Shaping a nanobody against a Nocardia DUF397 protein

The starting design is a nanobody (VHH) that leans on its target, a DUF397 domain-containing protein from Nocardia, with much of its framework. All structures and binding outcomes here come from computation, and none has been measured.

Target: MSEAQISGETSWFKSSFSRDAATCVEVRFTRTTVLIRDSKYFHNPANPPAAQPIITIPIESWTRFLDLVLGQDVSAPGLPAVRVHPDGGATLTAENGTALTYTPAEWVAYTSGVRVGEFAAA

Starting design: QVQLQESGGGLVQAGGSLRLSCAASAALTRNTIMGWYRQAPGKERAAAAAADSGGGTAAADSVKGRFTISRDNAKNTVYLQMNSLKPEDTAVYYCAAIRVTRGRTDYWGQGTQVTVSS

This is the structural model for those sequences.
């Protein structure tokens, strides 16, 4: 068994329901936080990699955020707002104003992974 | 260690049906996702459908309404009913049991070819 996950840190990963790594919700665990980004950012080659928007969530709040994602609709300090659009896409907005907008396909793939436990914190 | 035994793949005409089954050699814990993952030539392997141990399921948008996953925890077995098959469903289908705790331990079957002819 690998001990690589004892610290709780991961590389960036996506839902196994995503068909395309270039158009997906990506998540990375650190020891104290969970990072969220949008892989579409790199579709525009003028986008500087160092400026990629990243939403950060304290690791102890991650399970509550997943409840928001699945429609438990509870706002809490320190958690991004989740707004699902009429077409099924979603926008995540952090308290500092950082926003990530996902297409319906990206969002459905992400929520499918959440529903079956792919994004659970260890 | 857990071994996964797949069955049910093959060649079928478009519009047809197949039923895949996958039995695990040992009981799996409640933190285990079982599912069917497919890889077409030149594509990334991606979930077609998966189930957690508590009755939660999900399916890829491209197969929703056509594929149904079911899981029998007492038999350590997961099934995939594939209806209304299309040529784009052609892929190697892998059963996997994925434990999402402490270093994420994945158990994979050898894969079974599903070929849908037009």
């Amino acid at each position: 068994m690998s001990e690589a996950q004892i610290s709780g840190e991961t590389s960036w990963f996506k839902s196994s329901f995503s068909r395309d790594a270039a158009t997906c919700v990506e998540v990375r665990f650190t020891r104290t936080t969970v990072l969220i980004r949008d892989s579409k950012y790199f579709h525009n080659p003028a986008n500087p990699p160092a400026a990629q928007p990243i939403i950060t969530i304290p690791i102890e709040s991650w399970t509550r955020f997943l409840d928001l994602v699945l429609g438990q609709d509870v706002s809490a300090p320190g958690l991004p707002a989740v707004r699902v659009h009429p077409d099924g896409g979603a926008t995540l907005t952090a308290e500092n104003g950082t926003a990530l907008t996902y297409t319906p396909a990206e969002w459905v793939a992400y929520t499918s992974g959440v529903r079956v436990g792919e994004f659970a914190a260890a | 260690q857990v071994q996964l035994q797949e069955s049910g793949g093959g060649l079928v005409q478009a519009g047809g049906s197949l039923r895949l089954s996958c039995a695990a050699s040992a009981a799996l814990t409640r933190n285990t996702i079982m599912g069917w993952y497919r890889q077409a030539p030149g594509k990334e392997r991606a979930a077609a459908a998966a189930a957690d141990s508590g009755g939660g399921t999900a399916a890829a948008d491209s197969v929703k309404g056509r594929f149904t996953i079911s899981r029998d925890n007492a038999k350590n077995t997961v099934y995939l009913q594939m209806n209304s098959l299309k040529p784009e469903d052609t892929a190697v289908y892998y059963c996997a049991a994925i434990r999402v705790t402490r270093g994420r331990t994945d158990y994979w079957g050898q894969g079974t070819q599903v070929t849908v002819s037009s």

Residues are numbered sequentially along each chain, not by an antibody scheme, and belong to the binder unless labelled as the target's. In the framework, Tyr37 and Ala47 meet target Ser16, with Ala47 bonding to it backbone to backbone and also covering target Phe17. Glu44 forms a salt bridge with target Lys14, while Lys43 sits near the like charge of target Arg19. Ile33 in CDR1 rests against target Val116, Gly117 and Glu118, and Ala58 in CDR2 touches target Phe17 and Ser112. Each mutant is built on and compared with the best design so far, called the reference.

Mutant 1. If Asp52→Ile + Arg102→Ser + Gly103→Ala is made, binding is likely to be poorer. Asp52 in CDR2 only grazes target Arg115 and Val116, while CDR3's Arg102 and Gly103 brush target Ala122 and Gln5, respectively. The mutant cannot be placed reliably, and such faint contacts don't explain why. The starting design remains the reference.

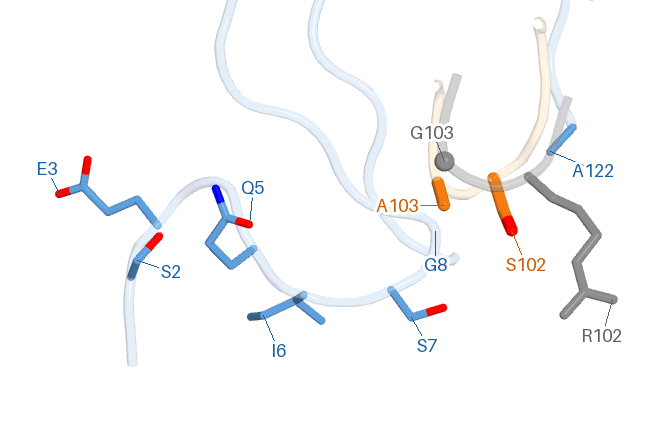
Arg102→Ser and Gly103→Ala near target Gln5 and Ala122, with old side chains in gray, new ones in orange and target residues in blue. Only one of the repeated predictions is pictured each time, with dashes for its possible hydrogen bonds; some don't hold up in repeat predictions, and the text doesn't count them.

Mutant 2. Asp52→Glu + Thr101→Gly is expected to raise affinity. The longer Glu52 settles against target Val116. In CDR3, Thr101 has no lasting contact, whereas Gly101 makes a backbone-to-backbone hydrogen bond with target Ala120. Glycine's flexibility may let the loop approach the target's tail, though either mutation could be responsible for the gain. This becomes the reference.

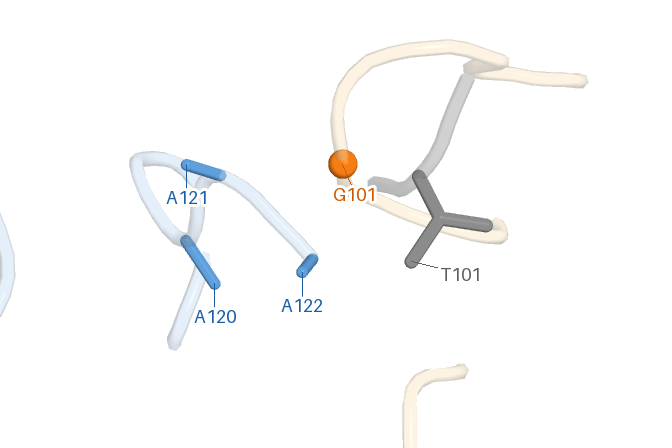
Thr101→Gly beside target Ala120, Ala121 and Ala122, with the old binder laid onto the new pose.

Mutant 3. Glu52→Trp is predicted to bind far more loosely than the reference. Glutamate lies against target Val116, but with tryptophan no dependable binding geometry emerges. The large, rigid ring probably does not fit this spot at the end of the target's helix.

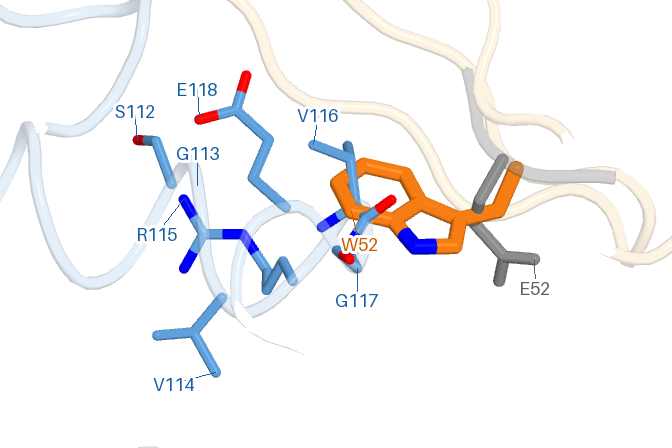
Glu52→Trp near target Arg115 and Val116, with the mutant laid onto the earlier pose.

Mutant 4. With Ile33→Val, modelled binding is roughly preserved. Valine keeps target Val116 but no longer reaches Gly117 or Glu118. Elsewhere, Ala50 picks up target Phe17, and Glu44 trades its salt bridge with target Lys14 for contact with target Asp20. A slightly smaller branched hydrophobe seems adequate, but without a gain the reference keeps Ile33.

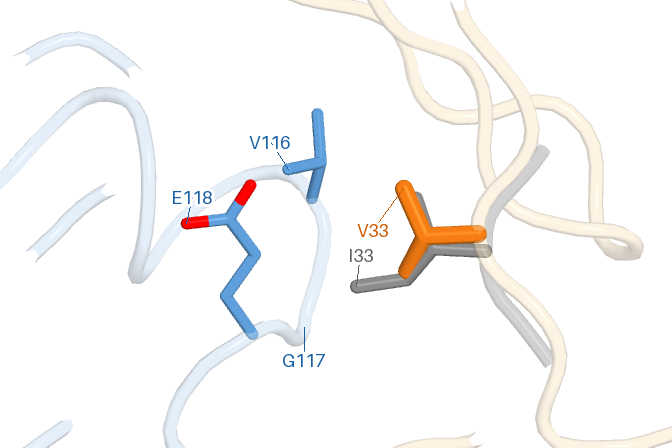
Ile33→Val beside target Val116, Gly117 and Glu118.

Mutant 5. For the Glu52→Trp + Val100→His + Arg102→Glu variant, binding probably deteriorates sharply. The binder adopts a different pose, with Trp52 leaving target Val116 for target Thr10, Phe13, Phe29 and Ala122 and bonding to the target's Ala120 backbone. Position 100 in CDR3 moves from target Gly117 and Glu118 to Ala120 and Ala121. Arg102 in the reference lies against target Gly8 and Phe29 and bonds to the target's Arg31 backbone, while Glu102 holds nothing steadily. The new contacts apparently fail to replace the old arrangement.

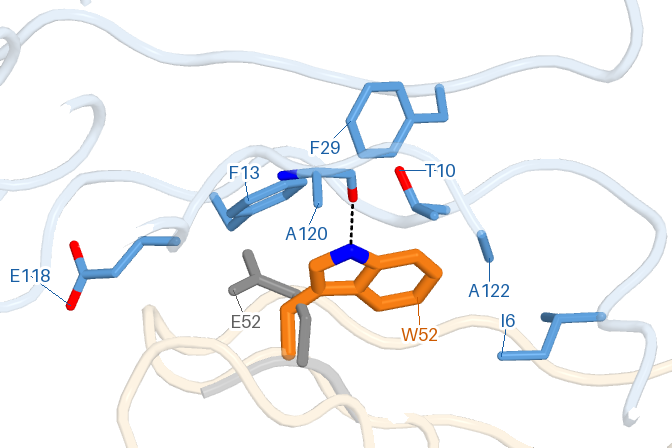
Glu52→Trp among target Thr10, Phe13, Phe29 and Ala122, with the old binder laid onto the new pose.

Mutant 6. Introduced into the reference, Ile33→Tyr + Ala50→Lys + Glu52→Lys produces a large predicted loss in binding. All three original residues touch target Val116, and the mutant finds no convincing placement. Crowding that valine with a ring and long cationic side chains, next to target Arg115, is a plausible cause.

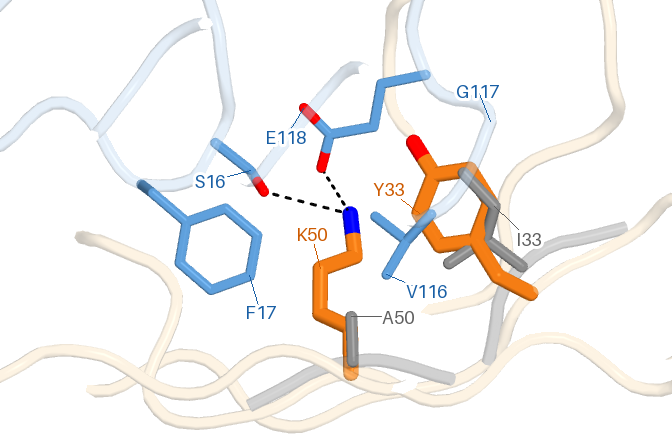
Ala50→Lys and Ile33→Tyr near target Phe17, Val116 and Glu118.

Mutant 7. If Ala58→Glu is made, binding is likely to be better. Glutamate retains alanine's contacts with target Phe17 and Ser112, adds a hydrogen bond to that serine, reaches target Val116 and forms a salt bridge with target Arg115. It seems well suited, with a carbon stem for the nonpolar surface and a charged tip for the arginine. Meanwhile Glu44 leaves target Lys14 for Asp20 and Ala21. The reference now includes Glu58.

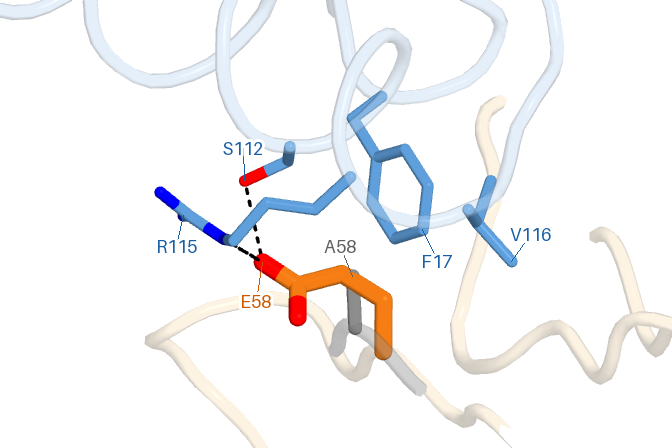
Ala58→Glu with target Phe17, Ser112, Arg115 and Val116.

Mutant 8. Gly103→Asp is expected to lower affinity greatly. Glycine merely skims target Gln5, yet the aspartate version has no trustworthy pose. That contact cannot account for the loss, which may instead reflect how CDR3 folds in this sequence context.

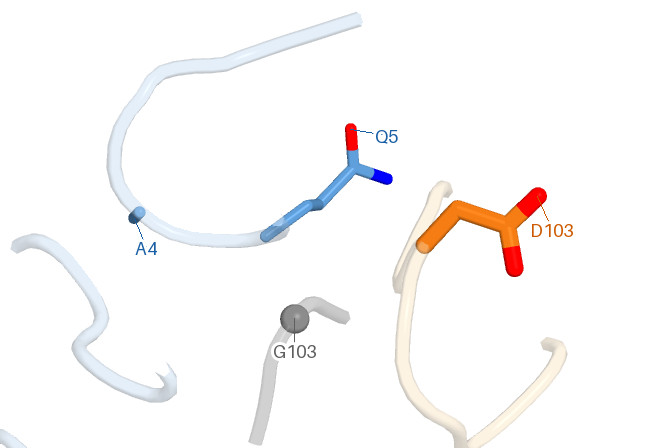
Gly103→Asp near target Ala4 and Gln5, with the mutant laid onto the earlier pose.

Mutant 9. Gly56→Tyr + Ala59→Ser + Gly101→Met likely leaves the binder much looser than the reference. In CDR2, Tyr56 turns a glancing contact with target Val116 into a fuller one that includes Arg115, and position 59 still just brushes target Phe17. Met101, however, lacks glycine's backbone bond to target Ala120 and only grazes Ala122. That lost bond is a reasonable suspect, though the mutations are not separated.

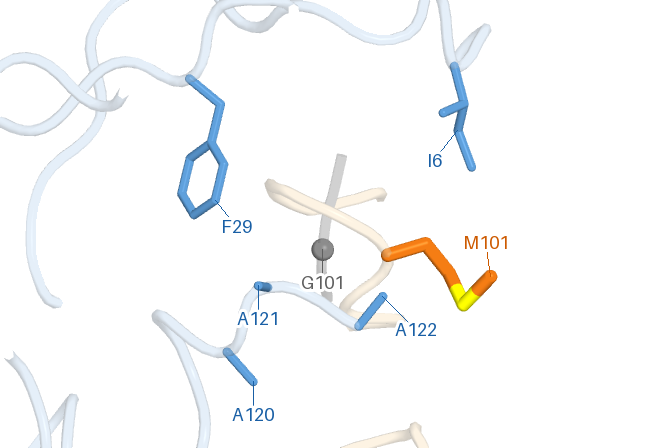
Gly101→Met near target Ala120, Ala121 and Ala122.

Mutant 10. With Ile33→Asp, modelled binding is greatly diminished. Isoleucine covers target Val116, Gly117 and Glu118, whereas the aspartate mutant cannot be positioned with confidence. A carboxylate here would remove nonpolar cover from the valine and probably repel the glutamate.

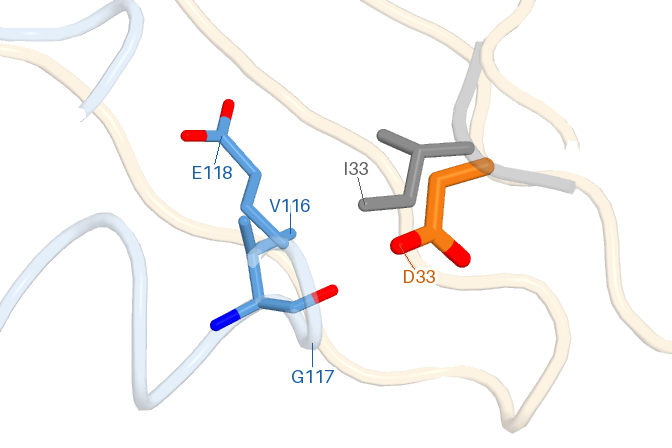
Ile33→Asp beside target Val116, Gly117 and Glu118, with the mutant laid onto the earlier pose.

Mutant 11. For the Gly103→Thr variant, binding probably falls steeply. The slight touch on target Gln5 again gives way to an uncertain placement. Threonine's branching might strain the loop, but the contacts offer no explanation.

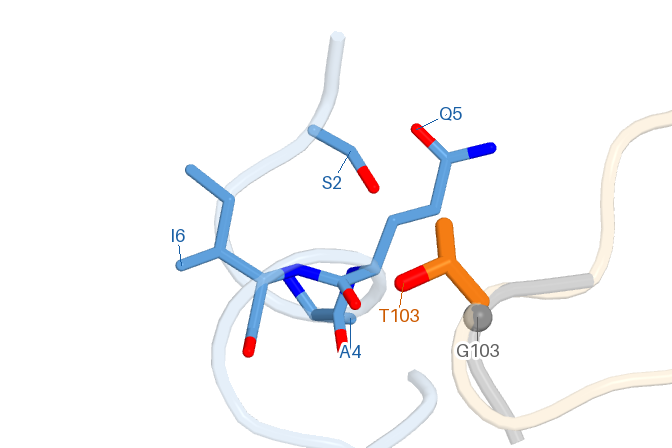
Gly103→Thr near target Gln5 and Ile6, with the mutant laid onto the earlier pose.

Mutant 12. Introduced into the reference, Arg104→Ser produces a large computed loss in binding. This CDR3 arginine lies against target Phe13 and hydrogen-bonds through its backbone to target Gln5. With serine, no reliable complex appears. Arginine's long, flat-tipped side chain suits an aromatic neighbour, which serine is probably too short to reach.

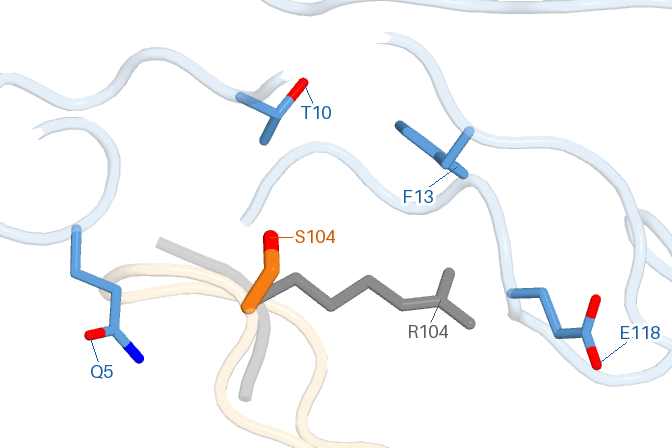
Arg104→Ser near target Gln5, Phe13 and Glu118, with the mutant laid onto the earlier pose.

Mutant 13. If Arg104→Asn is made, binding is likely to be far poorer. The pose is again unresolved. Asparagine can donate hydrogen bonds and has a planar end, so its failure to stand in beside target Phe13 suggests that length, positive charge or both matter.

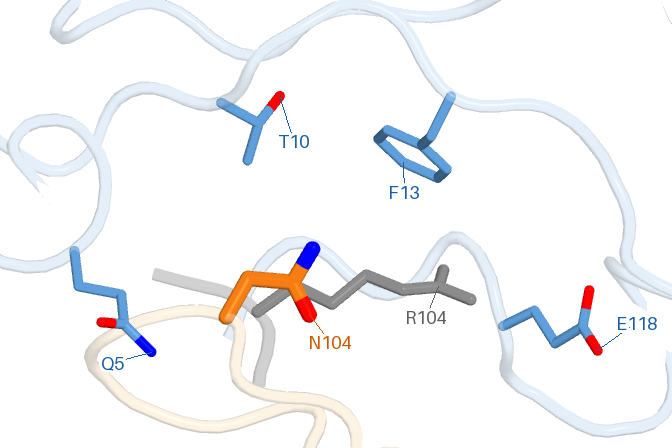
Arg104→Asn near target Gln5, Phe13 and Glu118, with the mutant laid onto the earlier pose.

Mutant 14. Gly101→Ile + Arg102→Lys + Thr105→Ile is expected to lower affinity severely. In the reference, Gly101 and Arg102 pair backbones with target Ala120 and Ala121. Arg102 also touches target Gly8, Phe29 and Ile59 and bonds to the target's Arg31 backbone, while Thr105 only skims target Gln5. The mutant has no credible pose. Isoleucine may hinder the backbone pairing, and lysine keeps arginine's charge without its broad bonding group, but neither is tested alone.

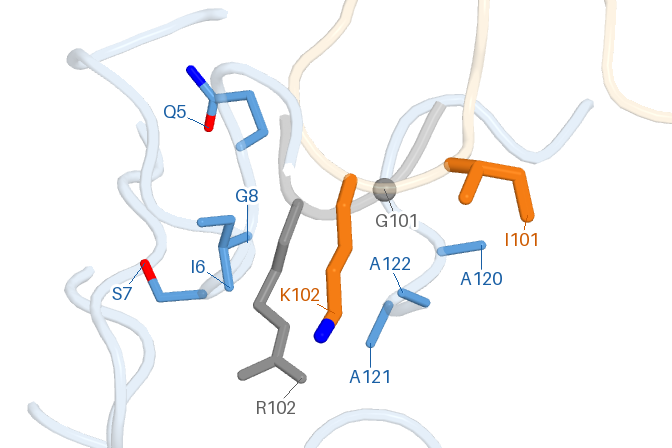
Arg102→Lys and Gly101→Ile near target Gly8, Ala120 and Ala121.

Mutant 15. Glu58→Phe + Gly103→Asn likely binds far more weakly than the reference. Phe58 still touches target Phe17, Ser112 and Val116, but gives up the Ser112 hydrogen bond and Arg115 salt bridge. Asn103 just brushes the target from Gln5 to Gly8. Although Tyr37 gains a hydrogen bond to target Ser16, Ala47 loses its hold there and Arg102 leaves target Phe29. The lost polar bonds may matter, but position 103 could contribute too.

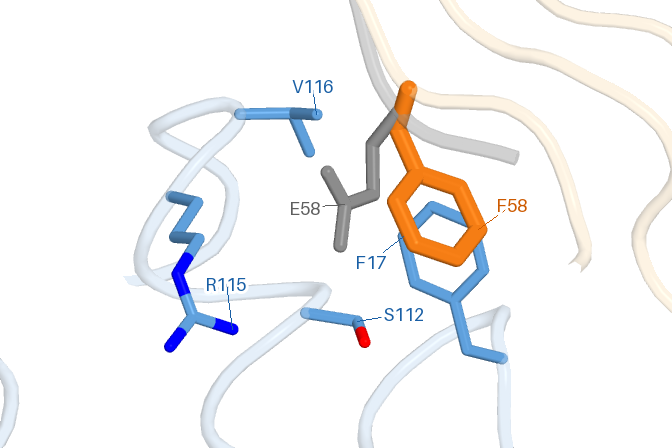
Glu58→Phe with target Phe17, Ser112, Arg115 and Val116.

Mutant 16. With Ile33→Leu + Glu58→Asp, predicted binding is much diminished. Both swaps look conservative, yet neither new residue keeps steady contact with the target's patch around Val116, and Arg102's added contact with target Ala121 does not compensate. Aspartate's shorter reach, leucine's different branching or both may be responsible.

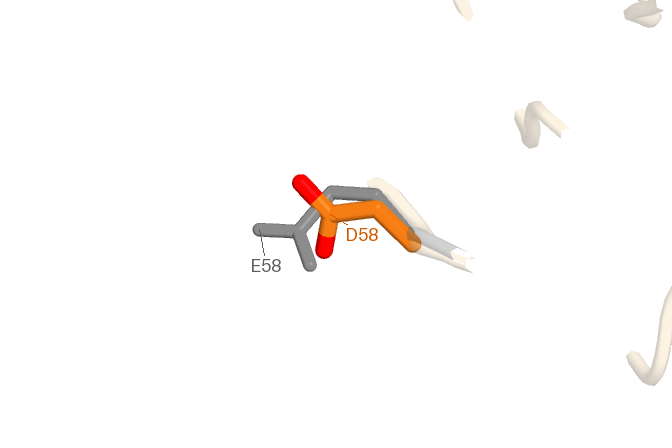
Glu58→Asp, with the old binder laid onto the new pose and no target residue close enough to draw.

Mutant 17. For the Glu52→Asn + Gly103→Asp + Asp106→Ser variant, binding probably improves. Glu52 by now only grazes target Val116, whereas Asn52 hydrogen-bonds to its backbone. Asp103 bonds to the backbone of target Gly8, and position 106 in CDR3 has no lasting contact before or after. Glu58 loses its hydrogen bond to target Ser112 but lies closer against Arg115. Since Gly103→Asp alone is strongly unfavorable in the predictions, its effect depends on its companions, perhaps because removing other negative charges accommodates it. This becomes the reference.

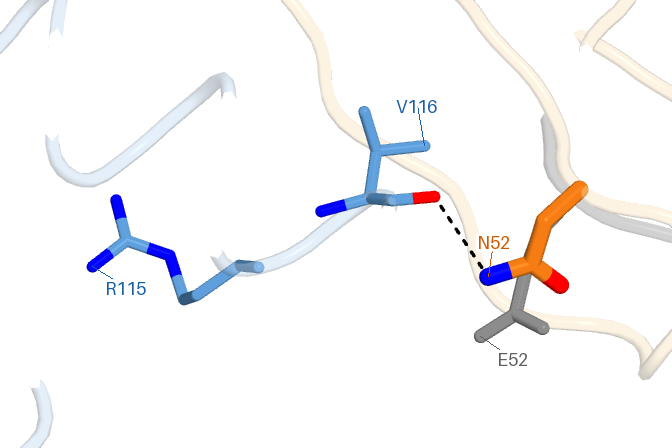
Glu52→Asn beside target Arg115 and Val116.

The best design overall is mutant 17, which carries Asp52→Asn + Ala58→Glu + Thr101→Gly + Gly103→Asp + Asp106→Ser. Its interface is modelled with confidence, and it is predicted to bind far better than the starting design.

Final design: QVQLQESGGGLVQAGGSLRLSCAASAALTRNTIMGWYRQAPGKERAAAAAANSGGGTEAADSVKGRFTISRDNAKNTVYLQMNSLKPEDTAVYYCAAIRVGRDRTSYWGQGTQVTVSS

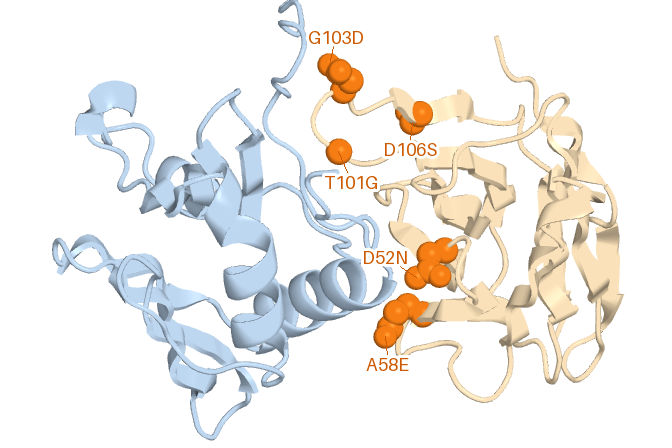
The whole final complex, with the target in pale blue, the binder in pale orange and side chains that differ from the start as orange spheres.

So what does this target want? Around target Arg115 and Val116, the predictions favor a compact, branched hydrophobe at binder position 33 (isoleucine or valine), a modest polar residue at 52, and glutamate at 58 to reach the arginine. The last is the only improvement traced to a single mutation. Beside these, framework Tyr37 and Ala47 hold the target's Ser16–Phe17 loop, and Glu44 meets target Arg19 to Ala21.

In CDR3, the predictions favor Gly101 and Arg102 pairing backbones with the target's tail, and arginine at 104, where it lies against target Phe13 and finally bonds to the target's Glu118 backbone. Position 103 does well as glycine, or as aspartate in the company of Asn52 and Ser106. They argue against aspartate at 33, tryptophan at 52, a short side chain at 104 and lone substitutions at 103. Less certainly, because these come only in combinations, they also disfavor bulk at 101 and giving up Glu58 or Arg102.